Scientist: The binder covers a strand and neighbouring helices on the NAD-binding D-mannonate oxidoreductase from Gammaproteobacteria.

The target sequence is: MTTIVDSNLPVARPSWDHSRLESRIVHLGCGAFHRAHQALYTHHLLESTDSDWGICEVNLMPGNDRVLIENLKKQQLLYTVAEKGAESTELKIIGSMKEALHPEIDGCEGILNAMARPQTAIVSLTVTEKGYCADAASGQLDLITR

The starting binder is: MTFEVVIVVGRRRDDDDDDDDDDDFSATASMRFQVSDDNASALPRLVGRALRRALRLLRSGRGTATVTLRKIR

Computed backbone of the complex, before any changes:
């Protein structure tokens, strides 16, 4: 994950700021796949429409997952992608993230509240075979006990 | 309250490469269903239910599942 770079490369920047966004999506599992797909597509909508859709990013596991959330907060929720075209590479700063949360920083209650807010329209998850969500469900998300 | 749940499982041949070719992520399974609960505070339970179904679709295969719960009423 990169910070904003002041360099000779052309860098496309968002024309909006953080205040335009509402956390319409709460996403669990902010990894490379999410950042390359859902968050990028959401950014493209912000560029081409009057959408206010932003993403509340949530990582649940300790270690690298927490560090990623801390870095996003330090970067004012911006990250950079390199888009490869047929003849050039373009740097693009992605501005679709409204919040970045982790239970060790923001509390488990903070995560649950984010999902339950009225403005939340979608809860989404990226899951791999390692299944970090079993630990994430240890709080109230562990409703499998039924 | 009612949510539409969509789960898509697919595989990426080369993790995290810079290739944007759609052939690198091929959907191998998908599932769509609705879940309802009269209690809005049951959302974490509904998320947990969707997650369990996604994990079962992954089974022991390598892959990534995306799970989306969209409010529809």
């Amino acid at each position: 994950m990169t910070t904003i770079v002041d360099s000779n490369l052309p860098v496309a920047r968002p024309s909006w700021d953080h205040s335009r966004l509402e956390s319409r999506i709460v996403h669990l599992g902010c990894g490379a796949f999410h950042r390359a797909h859902q968050a990028l597509y959401t950014h493209h909508l912000l560029e081409s429409t009057d959408s206010d859709w932003g993403i509340c990013e949530v990582n649940l596991m300790p270690g690298n997952d927490r560090v990623l959330i801390e870095n996003l907060k330090k970067q004012q929720l911006l990250y950079t992608v390199a888009e490869k075209g047929a003849e050039s590479t373009e740097l693009k700063i992605i501005g679709s993230m409204k919040e970045a949360l982790h239970p060790e920083i923001d509390g488990c209650e903070g995560i649950l509240n984010a999902m339950a807010r009225p403005q939340t329209a979608i809860v989404s998850l990226t899951v791999t075979e390692k299944g970090y969500c079993a630990d994430a469900a240890s709080g109230q998300l562990d409703l499998i006990t039924r | 309250m009612t949510f539409e749940v969509v789960i898509v499982v697919g595989r990426r041949r080369d993790d995290d490469d810079d290739d944007d070719d759609d052939d690198d992520f091929s959907a191998t399974a998908s599932m769509r269903f609705q879940v309802s609960d009269d209690n809005a505070s049951a959302l974490p339970r509904l998320v947990g239910r969707a997650l369990r179904r996604a994990l079962r679709l992954l089974r022991s295969g390598r892959g990534t599942a995306t799970v989306t719960l969209r409010k529809i009423r």

How do they meet?

Colleague: The binder's third strand pairs with the target's strand from Ala121 to Val127, while its first helix lies against target residues including Leu112, Met115 and Leu125. All structures here are models, and the binding outcomes are predicted from them rather than measured.

Scientist: What does Arg52Trp do in the binder's helix?

Colleague: Predicted binding is essentially unchanged. Arginine has no steady contact, whereas tryptophan rests on the target's Ala134 and Ser138 and hydrogen-bonds to the serine. Binder Pro44 also reaches target Met115 and Ile144. The extra contacts bring no clear gain, so the starting design remains the parent sequence.

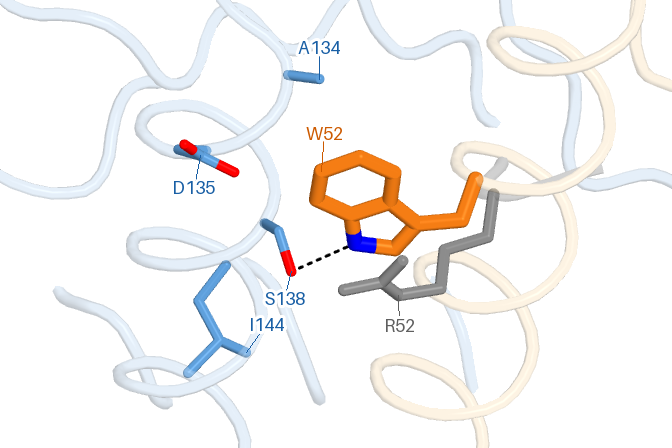
Arg52Trp near target Ala134, Asp135, Ser138 and Ile144, with the old side chain gray, the new one orange and target residues blue. The close-ups each come from a single predicted structure, whose polar contacts are dashed; the discussion ignores those that don't recur across predictions.

Scientist: And Leu69Lys, in the pairing strand?

Colleague: It is predicted to impair binding severely. Leucine packs against target Val123 and shares a backbone hydrogen bond with it. With lysine, no reliable pose emerges, probably because a charge is costly against that nonpolar surface.

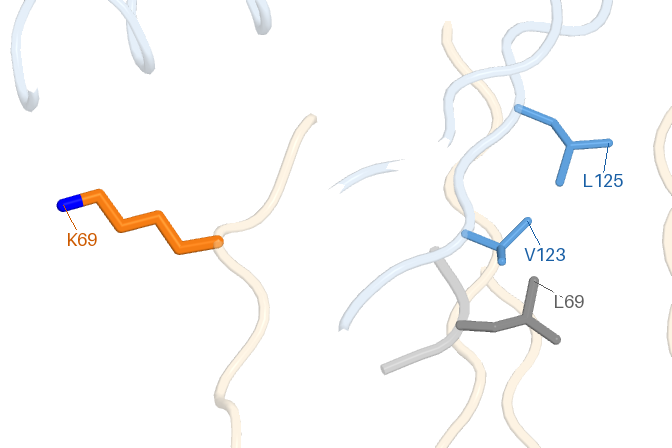
Leu69Lys laid onto the earlier design's pose, beside target Val123 and Leu125.

Scientist: What about Lys71Glu, further along?

Colleague: That design scores far below the parent sequence, and its placement is uncertain. Lysine makes a backbone hydrogen bond with target Ala121, which glutamate could also make in principle. The side chain therefore seems to matter: nearby backbone carbonyls of the target may suit a positive charge better than a negative one.

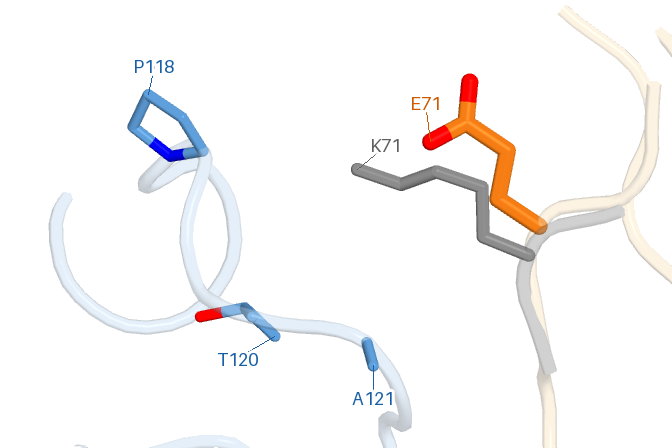
Lys71Glu beside target Pro118, Thr120 and Ala121.

Scientist: How does Asp18Ala fare, in the binder's acidic loop?

Colleague: It scores level with the parent sequence. Neither residue touches the target steadily. A hydrogen bond appears elsewhere, from binder Arg52 to target Ser138, without evident benefit.

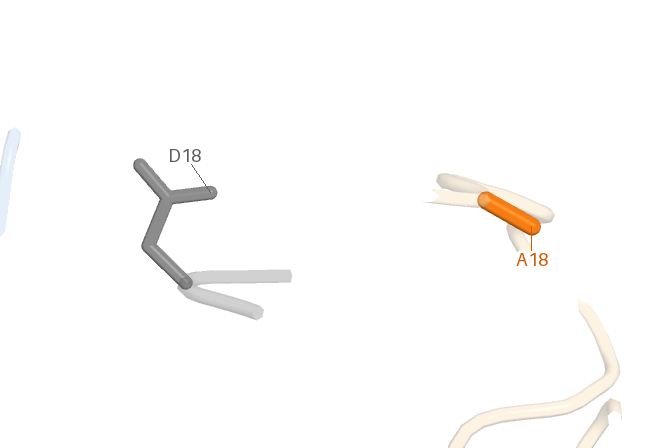
Asp18Ala, with the old binder laid onto the new pose and no target residue close enough to draw.

Scientist: What happens with Val47Leu, in the helix?

Colleague: Predicted binding is reduced. Valine sits against target Val123 and Leu125; leucine keeps both and reaches the target's Leu28 and Leu141. Other helix contacts form too, but binder Thr66 leaves target Phe33. Perhaps the larger side chain shifts the fit, though the contacts alone don't explain the decline.

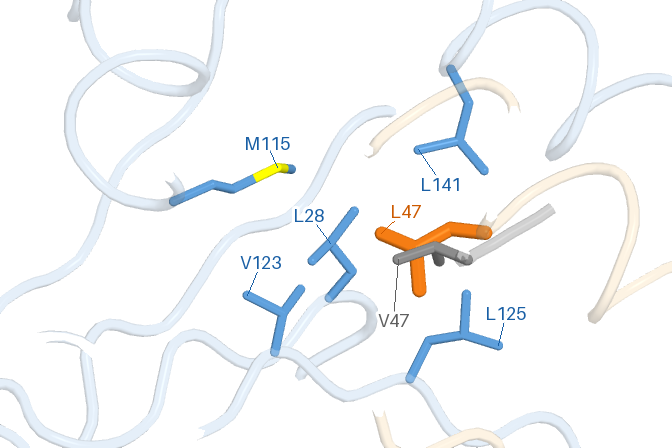
Val47Leu among target Leu28, Met115, Val123, Leu125 and Leu141.

Scientist: And Thr68Ile, in the strand?

Colleague: The modelled interface holds about steady. Threonine packs against target Ile122, while isoleucine only grazes the target's Ile122, Val123 and Ser124. Binder Phe25 and Thr66 both lose touch with target Phe33. Threonine's hydroxyl appears dispensable.

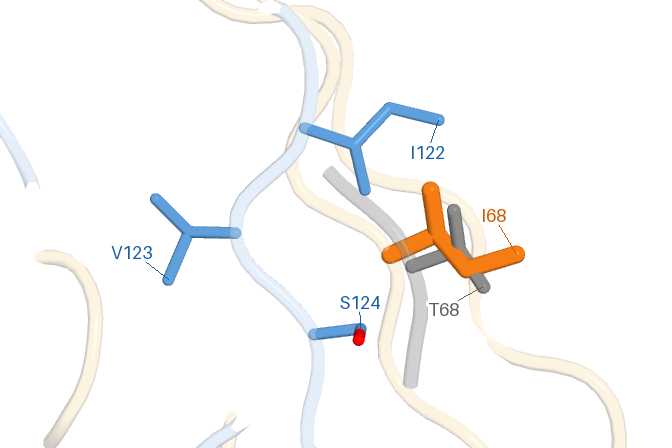
Thr68Ile beside target Ile122, Val123 and Ser124.

Scientist: What does Ala65Ser do?

Colleague: The design is predicted to bind much worse. Alanine forms a backbone hydrogen bond with target Val127 at one end of the strand pairing, and the serine version has no dependable pose. A hydroxyl might be poorly satisfied there or compete for backbone bonds, but the contacts don't settle it.

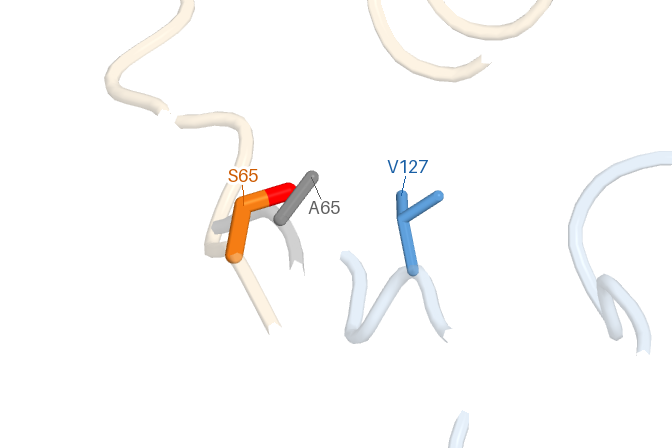
Ala65Ser beside target Val127.

Scientist: Back at binder position 68, what about Thr68Asn?

Colleague: The modelled interface deteriorates sharply. Where threonine rests on target Ile122, asparagine leaves the whole pose in doubt. Threonine and isoleucine both branch at the beta carbon and favor strands, whereas asparagine does neither, so this position may chiefly keep the strand in shape.

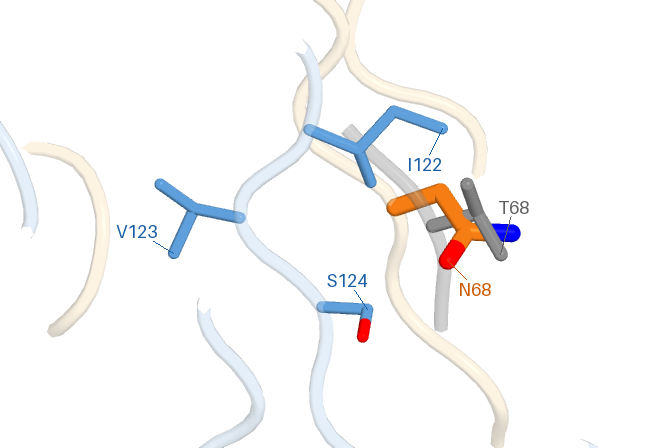
Thr68Asn beside target Ile122, Val123 and Ser124.

Scientist: And Leu69Tyr, next door?

Colleague: Predicted binding is greatly reduced. No trustworthy pose replaces leucine's packing and backbone bond with target Val123. Taken with the lysine result, this suggests a snug, nonpolar site that accepts neither a charge nor a bulky ring with a hydroxyl.

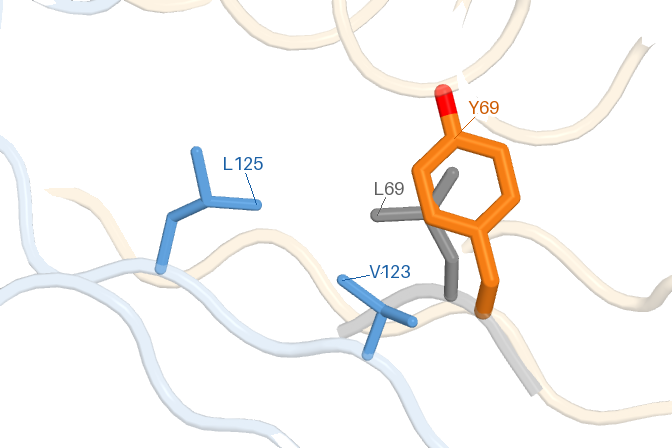
Leu69Tyr beside target Val123 and Leu125.

Scientist: How does Arg52Tyr compare?

Colleague: It is predicted to bind about as well as the parent sequence. Like arginine, tyrosine finds no lasting contact with the target. Since tryptophan is also neutral, this helix position seems permissive.

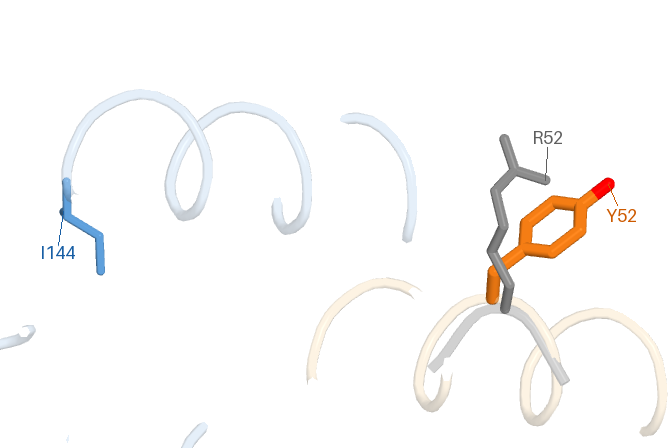
Arg52Tyr with target Ile144.

Scientist: What about Asp16Glu, in the loop?

Colleague: Predicted binding stays much the same. The change keeps the negative charge, and neither side chain engages the target consistently. The parent sequence is still the starting design.

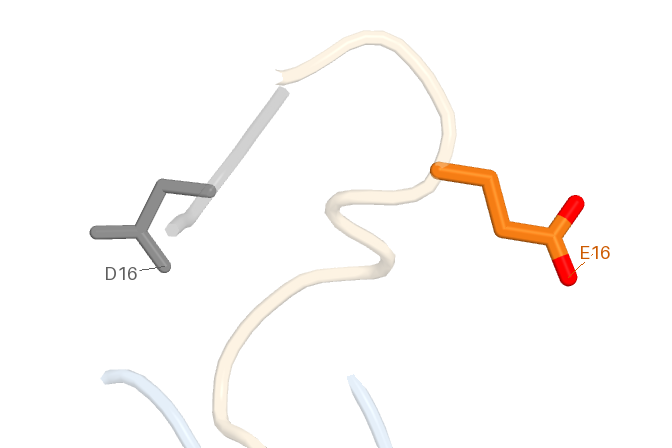
Asp16Glu, with the old binder laid onto the new pose and no target residue near enough to show.

Scientist: And Val67Gln, midway along the pairing strand?

Colleague: It scores far below the parent sequence. Valine both packs on target Leu125 and hydrogen-bonds to its backbone; with glutamine, the binder cannot be placed reliably. A polar amide probably suits that greasy patch poorly, and valine's preference for strands is lost as well.

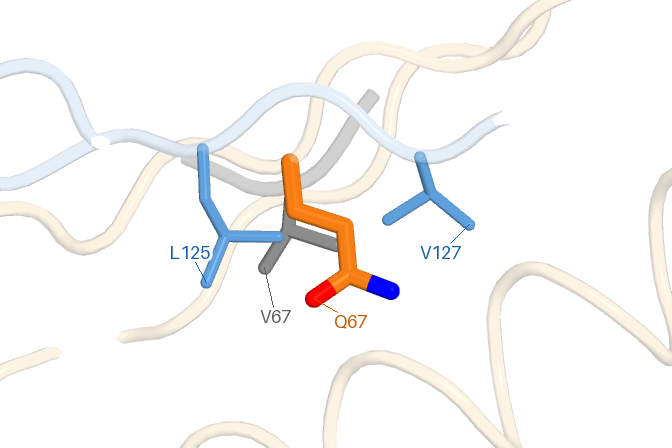
Val67Gln beside target Leu125 and Val127.

Scientist: What does Ser41Arg do, near the start of the helix?

Colleague: It is predicted to improve binding. Serine makes no steady contact. Arginine forms a salt bridge with target Glu109, lies against the target's Leu112, Thr145 and Arg146, and hydrogen-bonds to the backbone of the last two. Its length and positive tip plausibly anchor this end of the helix. Other helix residues gain contacts too, although binder Phe25 and Thr66 lose target Phe33. This design becomes the parent sequence.

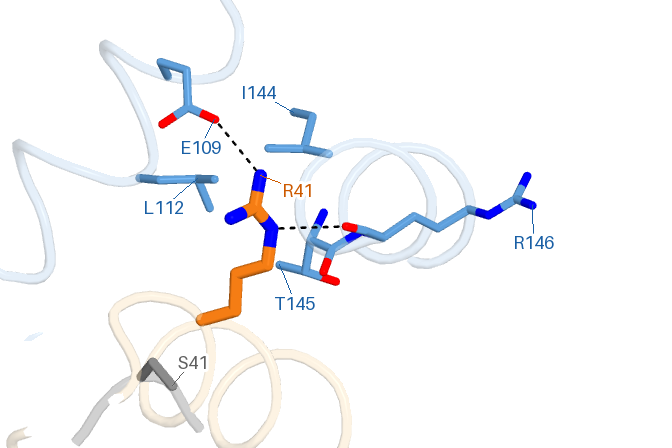
Ser41Arg among target Glu109, Leu112, Ile144, Thr145 and Arg146.

Scientist: With that in place, what about Leu55His, further down the helix?

Colleague: The modelled interface improves. Leucine touches target Ala134 and Asp135, while histidine keeps only Ala134. Binder Pro44 gains target Leu141 and Ile144, and binder Leu51 gains target Ala137. Meanwhile, binder Arg41 no longer packs on target Thr145, binder Arg45 loses its hydrogen bond there, and binder Arg52 loses a salt bridge with target Asp142. The benefit may come from the helix settling differently, or from a more polar residue suiting this edge. The parent sequence now carries both Arg41 and His55.

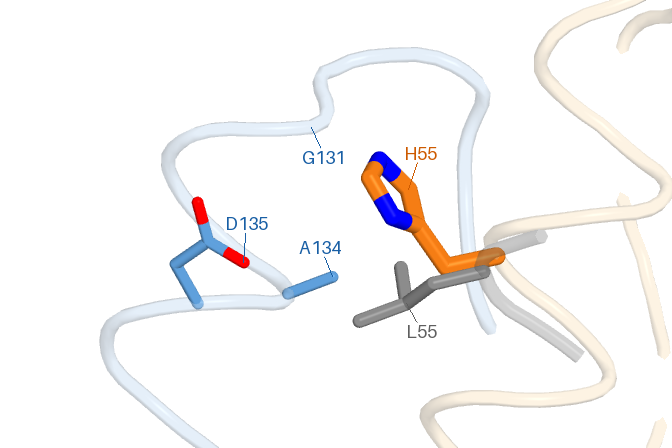
Leu55His beside target Gly131, Ala134 and Asp135.

Scientist: How does Leu43Phe fare in the same helix?

Colleague: It is predicted to impair binding substantially. Both side chains lie against target Met115, but binder Pro44 loses target Ile144. The rigid ring may crowd the helix out of position, although so small a contact difference hardly explains so large a drop.

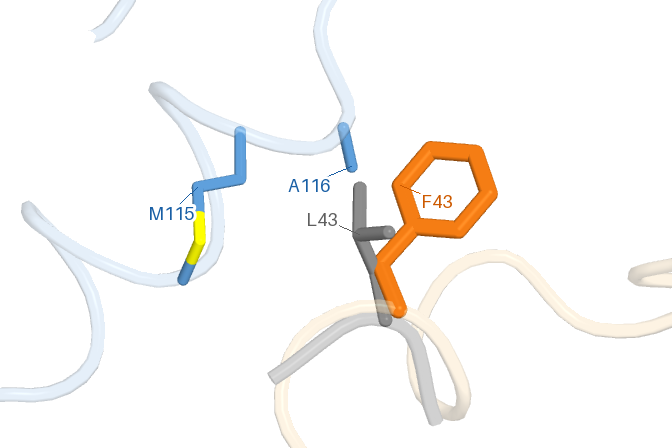
Leu43Phe beside target Met115 and Ala116.

Scientist: And Gly48Leu, in the middle of the helix?

Colleague: The design scores about even with the parent sequence. Glycine only brushes target Ser138 and Leu141, whereas leucine packs against both, and binder Arg12 reaches target Phe33. However, binder Pro44, Val47 and Leu51 lose contact with target Leu141, Val123 and Leu125, respectively. The added bulk seems to trade one set of contacts for another.

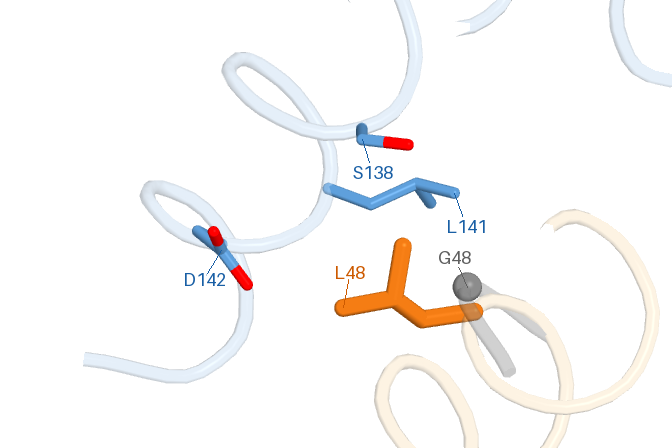
Gly48Leu beside target Ser138, Leu141 and Asp142.

Scientist: What about Leu58Ile, toward the helix's far end?

Colleague: Predicted binding is effectively unchanged. Both residues rest on target Val127 and Thr128, and isoleucine adds target Glu129. Either aliphatic shape appears to fit, and the parent sequence keeps leucine.

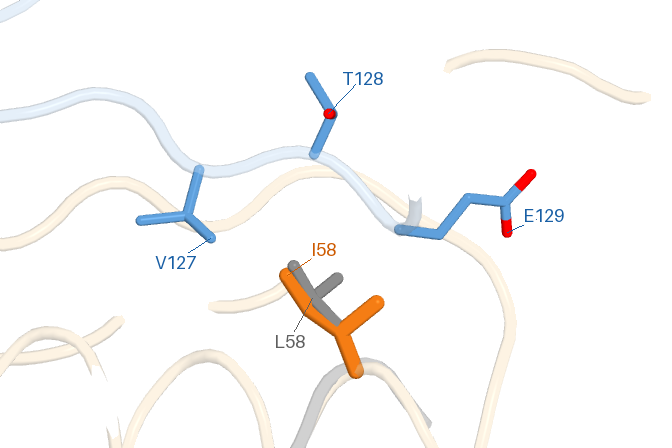
Leu58Ile beside target Val127, Thr128 and Glu129.

Scientist: Which design comes out best overall?

Colleague: The one with just Ser41Arg and Leu55His. It is predicted to bind far better than the start, and its interface is modelled with confidence.

Its sequence is: MTFEVVIVVGRRRDDDDDDDDDDDFSATASMRFQVSDDNARALPRLVGRALRRAHRLLRSGRGTATVTLRKIR

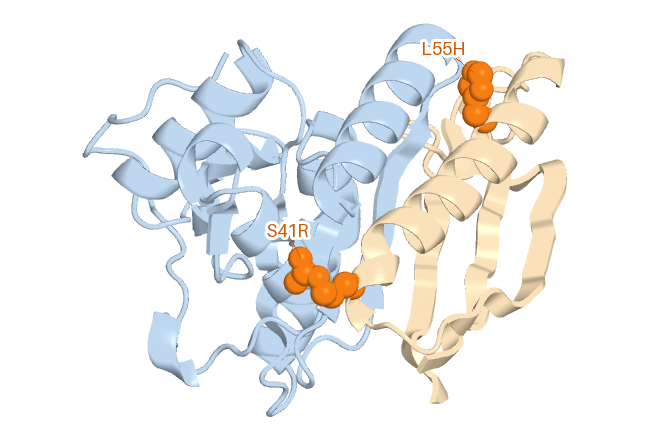
The whole final complex, with the target pale blue, the binder pale orange and the changed side chains, Arg41 and His55, as orange spheres.

Scientist: So what does this target want from a binder?

Colleague: The predictions favor a strand that pairs binder Ala65, Val67, Leu69 and Lys71 with target Val127, Leu125, Val123 and Ala121, respectively. Binder positions 65, 67 and 69 appear to need small or medium nonpolar side chains, and 68 a beta-branched one. Lysine suits 71, where in the final model it also hydrogen-bonds to the backbone of target Arg117, Pro118 and Thr120.

Along the binder's helix, they favor Leu43, Pro44, Val47, Leu51 and an aliphatic residue at 58 over the target's nonpolar surface, with Arg41 reaching target Glu109 and His55 beside target Ala134. Binder positions 16, 18, 48 and 52 tolerate the changes tried but offer no clear gain. The predictions argue against polar side chains at 65, 67 and 69, asparagine at 68, a negative charge at 71, and extra bulk at 43 or 47, even when that bulk touches more of the target.